Mutations in a minibinder designed against a DUF3224 domain-containing protein

The target was a DUF3224 domain-containing protein from leotiomyceta.

Target sequence: MATHKTFKATASCMSWEEDRSLTNLPRLTPATVKMGLPDFKATLTTYYSMVYLPPKAEGEKAGNAQFTFSDYLEAEDFGGLSGSLITQGRGTFDASTYRVEGRFEIVPSAGTGTLGELFQSGGSGSFGSDEKDPTKVSYEFHTV

Starting binder sequence: SEEEEAFEEVEEQIEELEEEVEEALEEAGGEDAYFSALLDFLRLLKRVLREYYDDYDGSDEEEFFRRMQIFRVVANWAENQFRIYIAQQ

Co-folded model of the target and the binder:
């Protein structure tokens, strides 16, 4: 049986394009985000559907969000491999801590290069805000 | 220097937002968990920015400006979250 492999990297956001004039809640807003992952010599372009939520109950904060996304990852040194991957996932933003987290599937057969070969049968992953540096998001990628 | 100017610009952006949030918290009577969490976030962001600048030895200009851009993007994002919240008041 194939051995499960895990790859980890830190990402930081290089650009965030979103219509900032919209303030109604609940609100669906597309966003386009570009992140850098230096450890992989990679860029990650994410297309978000952001759903910003009103507070659900007395005492809960407005500004929480749920989102879905698709990623295009392009890497020169992903554990020594190169190529691209496509992912699809969902996550949350917690306005009480200003932290994000999410999970995704790596789409089978949608990659290129040696990186695409590694994930030919798909995979999964997750991300979360770094505990100490608010500019960093920790990513994990898992083979099937 | 260009590095010092970029740092000061980002630091000022964070501080201006911090001041706006402090005023909003004061207007809310000093008790609002959202504004308090945002202040904590902005103060952490500013601390991390200052620590990075203080540790910068001048050896990699391109990386320095890339880091400043990262801080700007996070600050802009925090401002957007603030505006979403106050529009609901």
């Amino acid at each position: 049986m194939a051995t499960h492999k895990t790859f980890k990297a830190t990402a930081s956001c290089m650009s965030w394009e979103e219509d900032r004039s919209l303030t109604n809640l609940p609100r669906l807003t597309p966003a386009t985000v570009k992140m850098g992952l230096p450890d992989f010599k990679a860029t990650l372009t994410t297309y978000y559907s952001m759903v910003y939520l009103p507070p659900k109950a007395e005492g809960e904060k407005a500004g929480n969000a749920q989102f879905t996304f698709s990623d295009y990852l392009e890497a020169e040194d992903f554990g020594g491999l190169s190529g691209s991957l496509i992912t699809q996932g969902r996550g949350t933003f917690d306005a009480s801590t200003y932290r994000v987290e999410g999970r995704f599937e790596i789409v089978p057969s949608a990659g290129t290069g040696t990186l695409g070969e590694l994930f030919q049968s798909g995979g999964s992953g997750s991300f979360g805000s770094d505990e100490k540096d608010p500019t960093k998001v920790s990513y994990e990628f898992h083979t099937v | 220097s260009e590095e010092e100017e970029a740092f000061e610009e980002v630091e000022e952006q964070i501080e201006e937002l911090e001041e706006e949030v402090e005023e909003a918290l004061e207007e809310a009577g000093g008790e609002d968990a959202y504004f308090s969490a945002l202040l904590d976030f902005l103060r952490l962001l500013k601390r991390v920015l200052r620590e990075y600048y203080d540790d910068y030895d001048g050896s990699d200009e391109e990386e320095f400006f890339r880091r400043m851009q990262i801080f700007r993007v996070v600050a802009n994002w925090a401002e957007n979250q603030f505006r979403i919240y106050i529009a609901q008041q």

All structures and binding effects described here were computed, and none was measured.

Round 1 tested L45V+F71L+Q81W, which was predicted to impair binding greatly. The smaller Val45 (helix 2) and Leu71 (helix 3) still met target Pro134 and Thr135, respectively. Trp81 (helix 3) kept the glutamine's contact with target Tyr98 and added Gly63 and Phe93. Looser packing at the first two sites or crowding at the third may have been responsible.

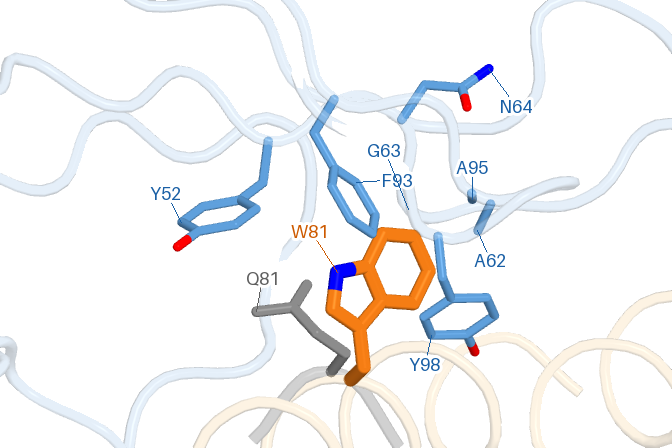
Q81W beside target Gly63, Phe93 and Tyr98, with the old side chain in gray, the new one in orange and target residues in blue. Here and below, any dashes link polar atoms that lie close in one sampled model; the description keeps to bonds found in a majority of the models.

In round 2, A33M+F41M+L45F was expected to give a much weaker binder. In helix 2 of the parent sequence, the Ala33 backbone hydrogen-bonded to target Lys61, Phe41 lay against target Tyr98 and Pro134, and Leu45 shared that proline. The variant could not be placed reliably on the target, so the cause remained unresolved.

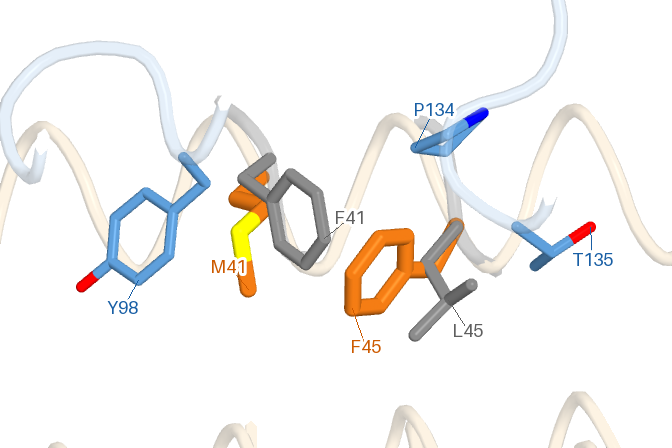
F41M+L45F with target Tyr98, Pro134 and Thr135.

Round 3 introduced Y34M+A37Y+Q88T, a combination expected to hurt considerably. In helix 2, Met34 touched only target Ala62, giving up the tyrosine's packing and its hydrogen bond to Tyr98, while Tyr37 left target Ser96 for Lys61, Gly63, Phe93 and Ala95. In helix 3, Thr88 lacked the glutamine's hydrogen bond to the target Thr23 backbone. The new packing apparently did not repay these losses.

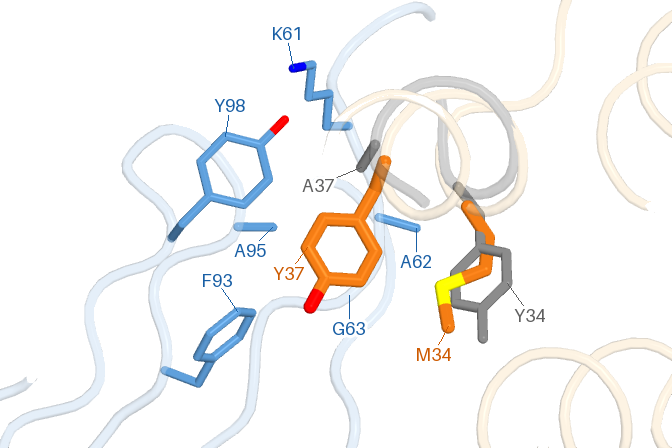
Y34M+A37Y near target Lys61, Phe93 and Tyr98, with the old binder superimposed on the new pose.

V48K, in round 4, was predicted to impair binding. Val48 in helix 2 had rested on target Asp133 and Pro134, whereas the lysine touched only Asp133 and formed no salt bridge with it. A compact nonpolar side chain probably suited the proline ring better.

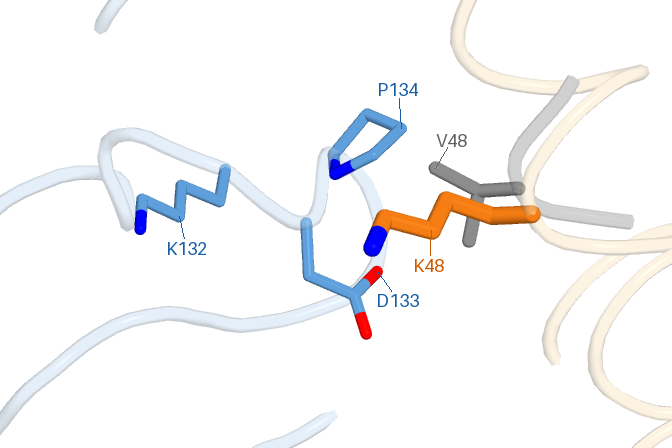
V48K with target Lys132, Asp133 and Pro134.

Round 5 combined A33P+N80G+A87R and was predicted to improve binding. Pro33 in helix 2 lost the backbone hydrogen bond to target Lys61 and only grazed Ser96. In helix 3, Gly80 retained little of the asparagine's contact with target Arg20, and Arg87 lay against target Thr23 as the alanine had. These contacts did not explain the gain. The variant became the parent sequence.

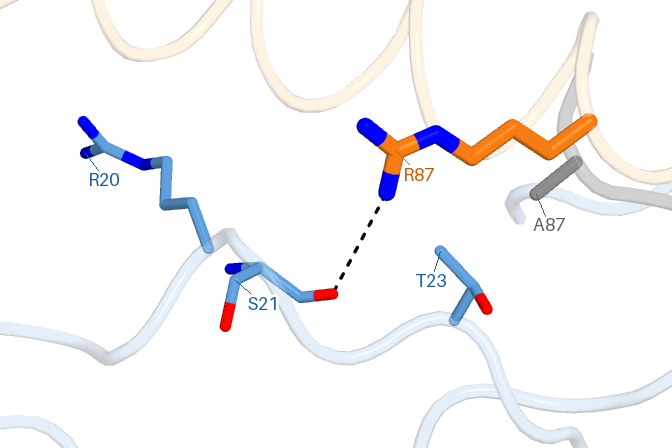
A87R with target Arg20, Ser21 and Thr23.

In round 6, Q89L was expected to make little difference. Both side chains at the binder's C terminus merely brushed target Lys61, and the mutation was not kept.

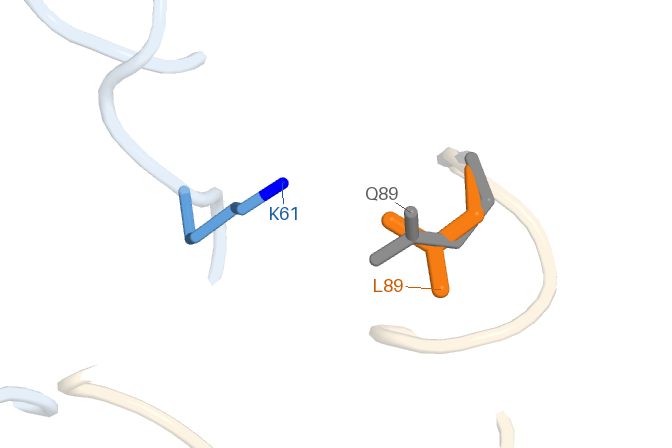
Q89L beside target Lys61.

The round 7 variant, F41H, was expected to be a stronger binder. Histidine preserved the phenylalanine's contacts with target Tyr98 and Pro134, suggesting that a smaller, more polar ring suited this helix 2 site. Shifts elsewhere may also have mattered: binder Phe35 gained target Lys61 and binder Ile84 gained target Ala62, although Gln88 lost its hydrogen bond to target Thr23. F41H was carried forward.

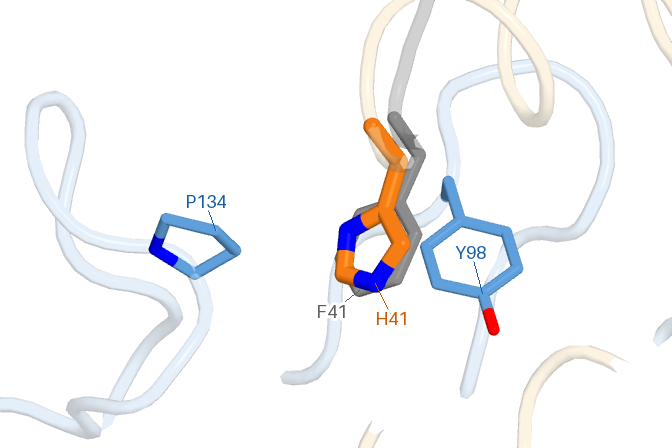
F41H with target Tyr98 and Pro134.

For Y34N+I70W+R87M in round 8, the prediction was severely impaired binding. Asn34 hydrogen-bonded to the target backbone at Ala62 instead of Lys61 and lost the tyrosine's packing. Trp70 in helix 3 added a hydrogen bond to target Ser12 and contact with Lys136, while Met87 stayed on target Thr23. Binder His41 lost target Pro134, so the bulky tryptophan may have displaced the helices, but no mutation was isolated.

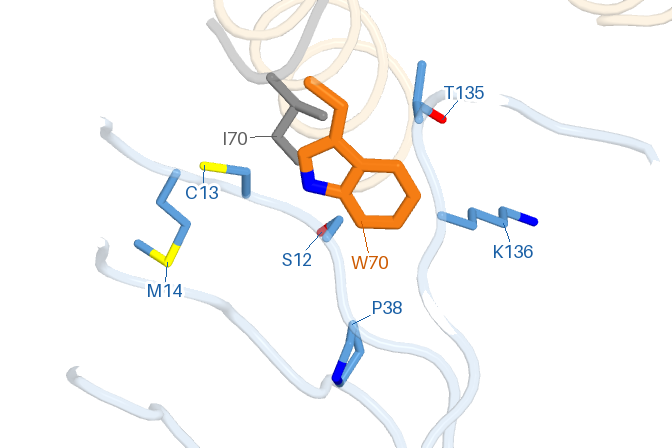
I70W with target Ser12, Thr135 and Lys136.

Round 9 tested H41V, which was expected to hurt. Valine still touched target Tyr98 but no longer reached Pro134. The short, branched side chain seemed unable to bridge the two target rings as histidine and phenylalanine had.

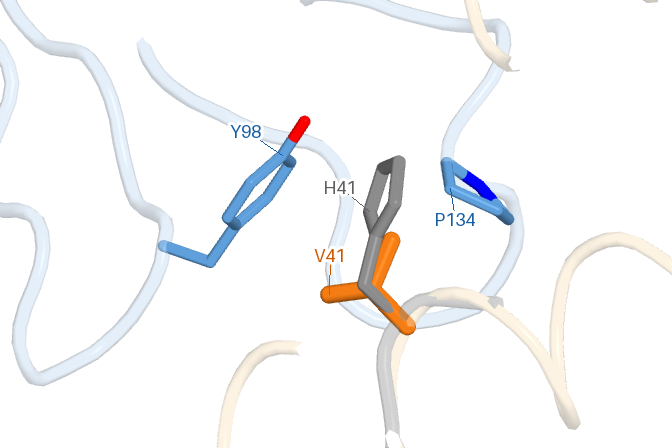
H41V with target Tyr98 and Pro134.

With A78L in round 10, the design was expected to be a weaker binder. Leucine in helix 3 packed against target Tyr98, which alanine had scarcely reached. However, binder Gln81 lost its hydrogen bond to the target Gly63 backbone, and binder Phe35 lost target Lys61. The added bulk may have bought a local contact at the expense of the wider fit.

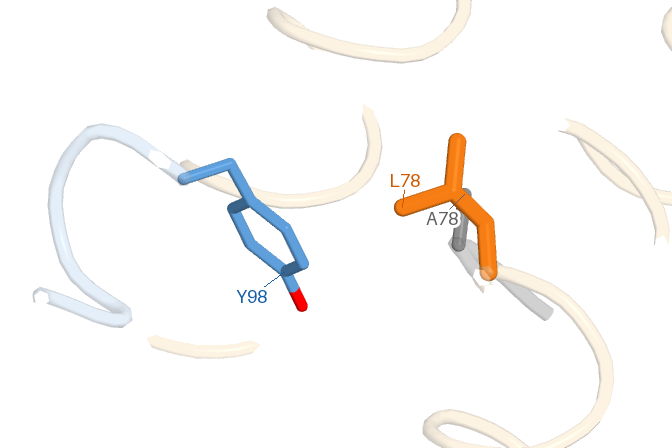
A78L beside target Tyr98.

Y34F+W77F+A78S, in round 11, was predicted to impair binding sharply. Phe34 lacked the tyrosine's hydrogen bond to the target Lys61 backbone. In helix 3, Trp77 had spanned target Trp16, Phe93 and Tyr98, but Phe77 reached only Trp16. Ser78 gained a hydrogen bond to target Tyr98. Poorer coverage of the aromatic patch was a plausible cause, though it was not tested separately.

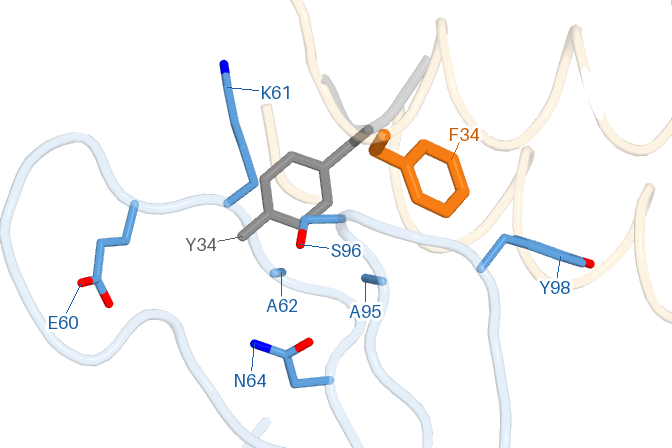
Y34F with target Lys61, Ala95 and Tyr98.

Round 12 introduced I70Q+I84D+Y85S, all in helix 3, and the set was expected to help. Ile84 had lain against target Tyr52 and Ala62, whereas Asp84 formed salt bridges with target Arg20 and Arg27. Gln70 kept target Ser12 and exchanged Thr135 for Met14. Ser85 gave up the tyrosine's packing and its hydrogen bond to the target Ala95 backbone. Charge pairing, including a bridge from binder Arg67 to target Asp133, may have outweighed those losses, although the credit belonged to the set. All three mutations entered the parent sequence.

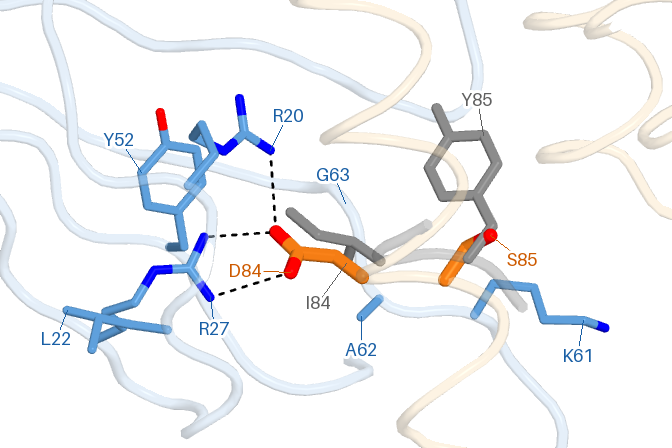
I84D+Y85S with target Arg20, Arg27, Tyr52 and Ala62.

In round 13, P33Y+Y34F+V73M was expected to yield a far weaker binder. Tyr33, like the proline, hardly met the target. Phe34 lost the hydrogen bond that Tyr34 now made to target Glu60. Met73 in helix 3 kept target Ser15 but traded Cys13 for Trp16, and binder Arg66 and Gln69 both lost target Met14. The longer side chain may have lifted the helix from that strand.

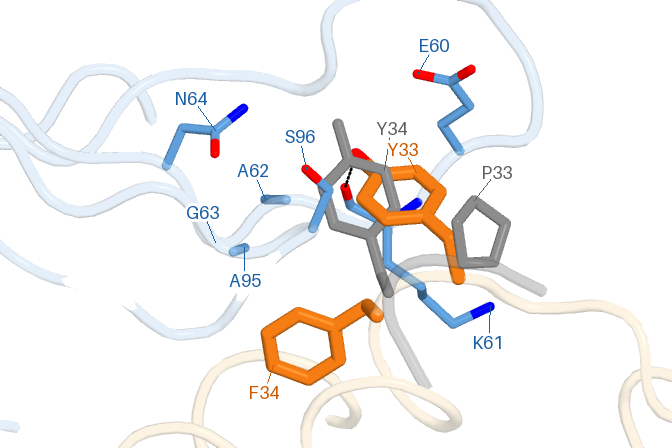
P33Y+Y34F with target Glu60, Lys61, Ala95 and Ser96.

Round 14 placed P33L+A37I+L38V in helix 2, which was predicted to impair binding greatly. In the parent sequence, Pro33 skimmed target Ser96, Ala37 sat against target Ser96 and Thr97, and Leu38 met target Tyr98. No dependable bound arrangement emerged for the variant. The β-branched isoleucine and valine may have suited this closely fitted helix poorly.

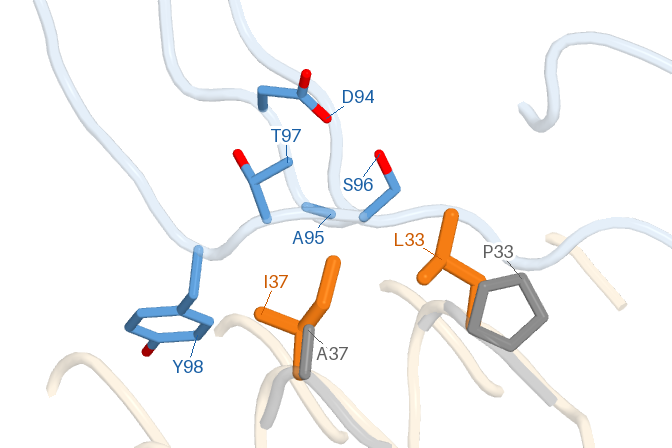
P33L+A37I near target Ser96, Thr97 and Tyr98, with the variant superimposed on the earlier design's pose.

Y34Q, in round 15, was predicted to leave binding about the same. Glutamine kept contact with target Lys61 and Ala95 and hydrogen-bonded to the Ala62 backbone in place of Glu60. An aromatic ring therefore seemed dispensable when both packing and a hydrogen bond remained. The parent sequence retained Tyr34.

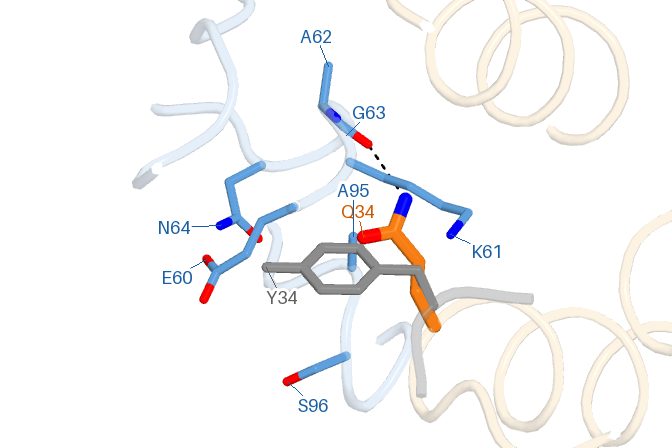
Y34Q with target Glu60, Lys61, Ala62 and Ala95.

Round 16 tested S85A, which was expected neither to help nor to hurt. Both small residues in helix 3 made only glancing contact with target Lys61 and Ala62, so the hydroxyl probably contributed little. Ser85 was kept.

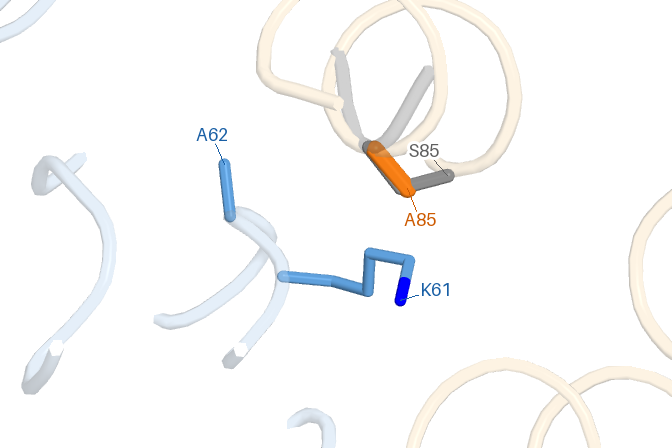
S85A with target Lys61 and Ala62.

The best design overall was that of round 12, carrying A33P+F41H+I70Q+N80G+I84D+Y85S+A87R. It was expected to be a much stronger binder than the starting design, and its interface was modelled with confidence.

Final binder sequence: SEEEEAFEEVEEQIEELEEEVEEALEEAGGEDPYFSALLDHLRLLKRVLREYYDDYDGSDEEEFFRRMQQFRVVANWAEGQFRDSIRQQ

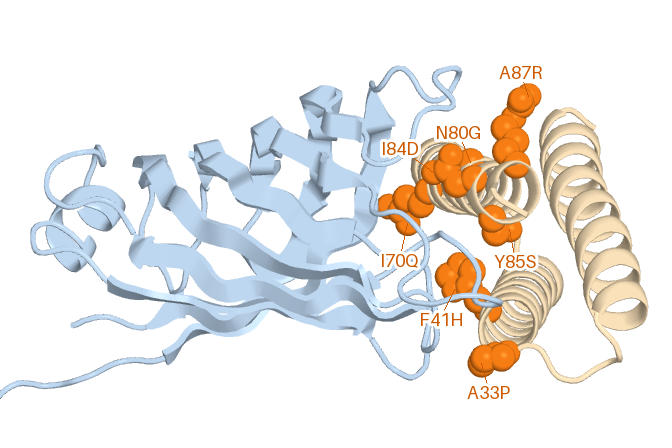
The final complex, with the target in pale blue, the binder in pale orange and side chains that differ from the start as orange spheres.

Taken together, the predictions favored a closely packed center with polar partners around it. In binder helix 2, this meant a ring at position 41, preferably histidine, bridging target Tyr98 and Pro134, with nonpolar Leu44, Leu45 and Val48 around the proline. Position 34 accepted tyrosine or glutamine, each of which both packed and hydrogen-bonded along the target loop from Glu60 to Ala62. In helix 3, the favored design set Trp77 across the target's aromatic patch, kept a small alanine at 78, and paired Asp84 with target Arg20 and Arg27 and Arg67 with target Asp133. Support for Trp77 and Asp84 came only from combined mutations, and Arg67 was never varied. Binder positions 85 and 89 tolerated the single mutations tried. The predictions disfavored valine at 41, lysine at 48 and leucine at 78, as well as combinations that put bulky side chains at 37, 70, 73 or 81, even where these made new contacts.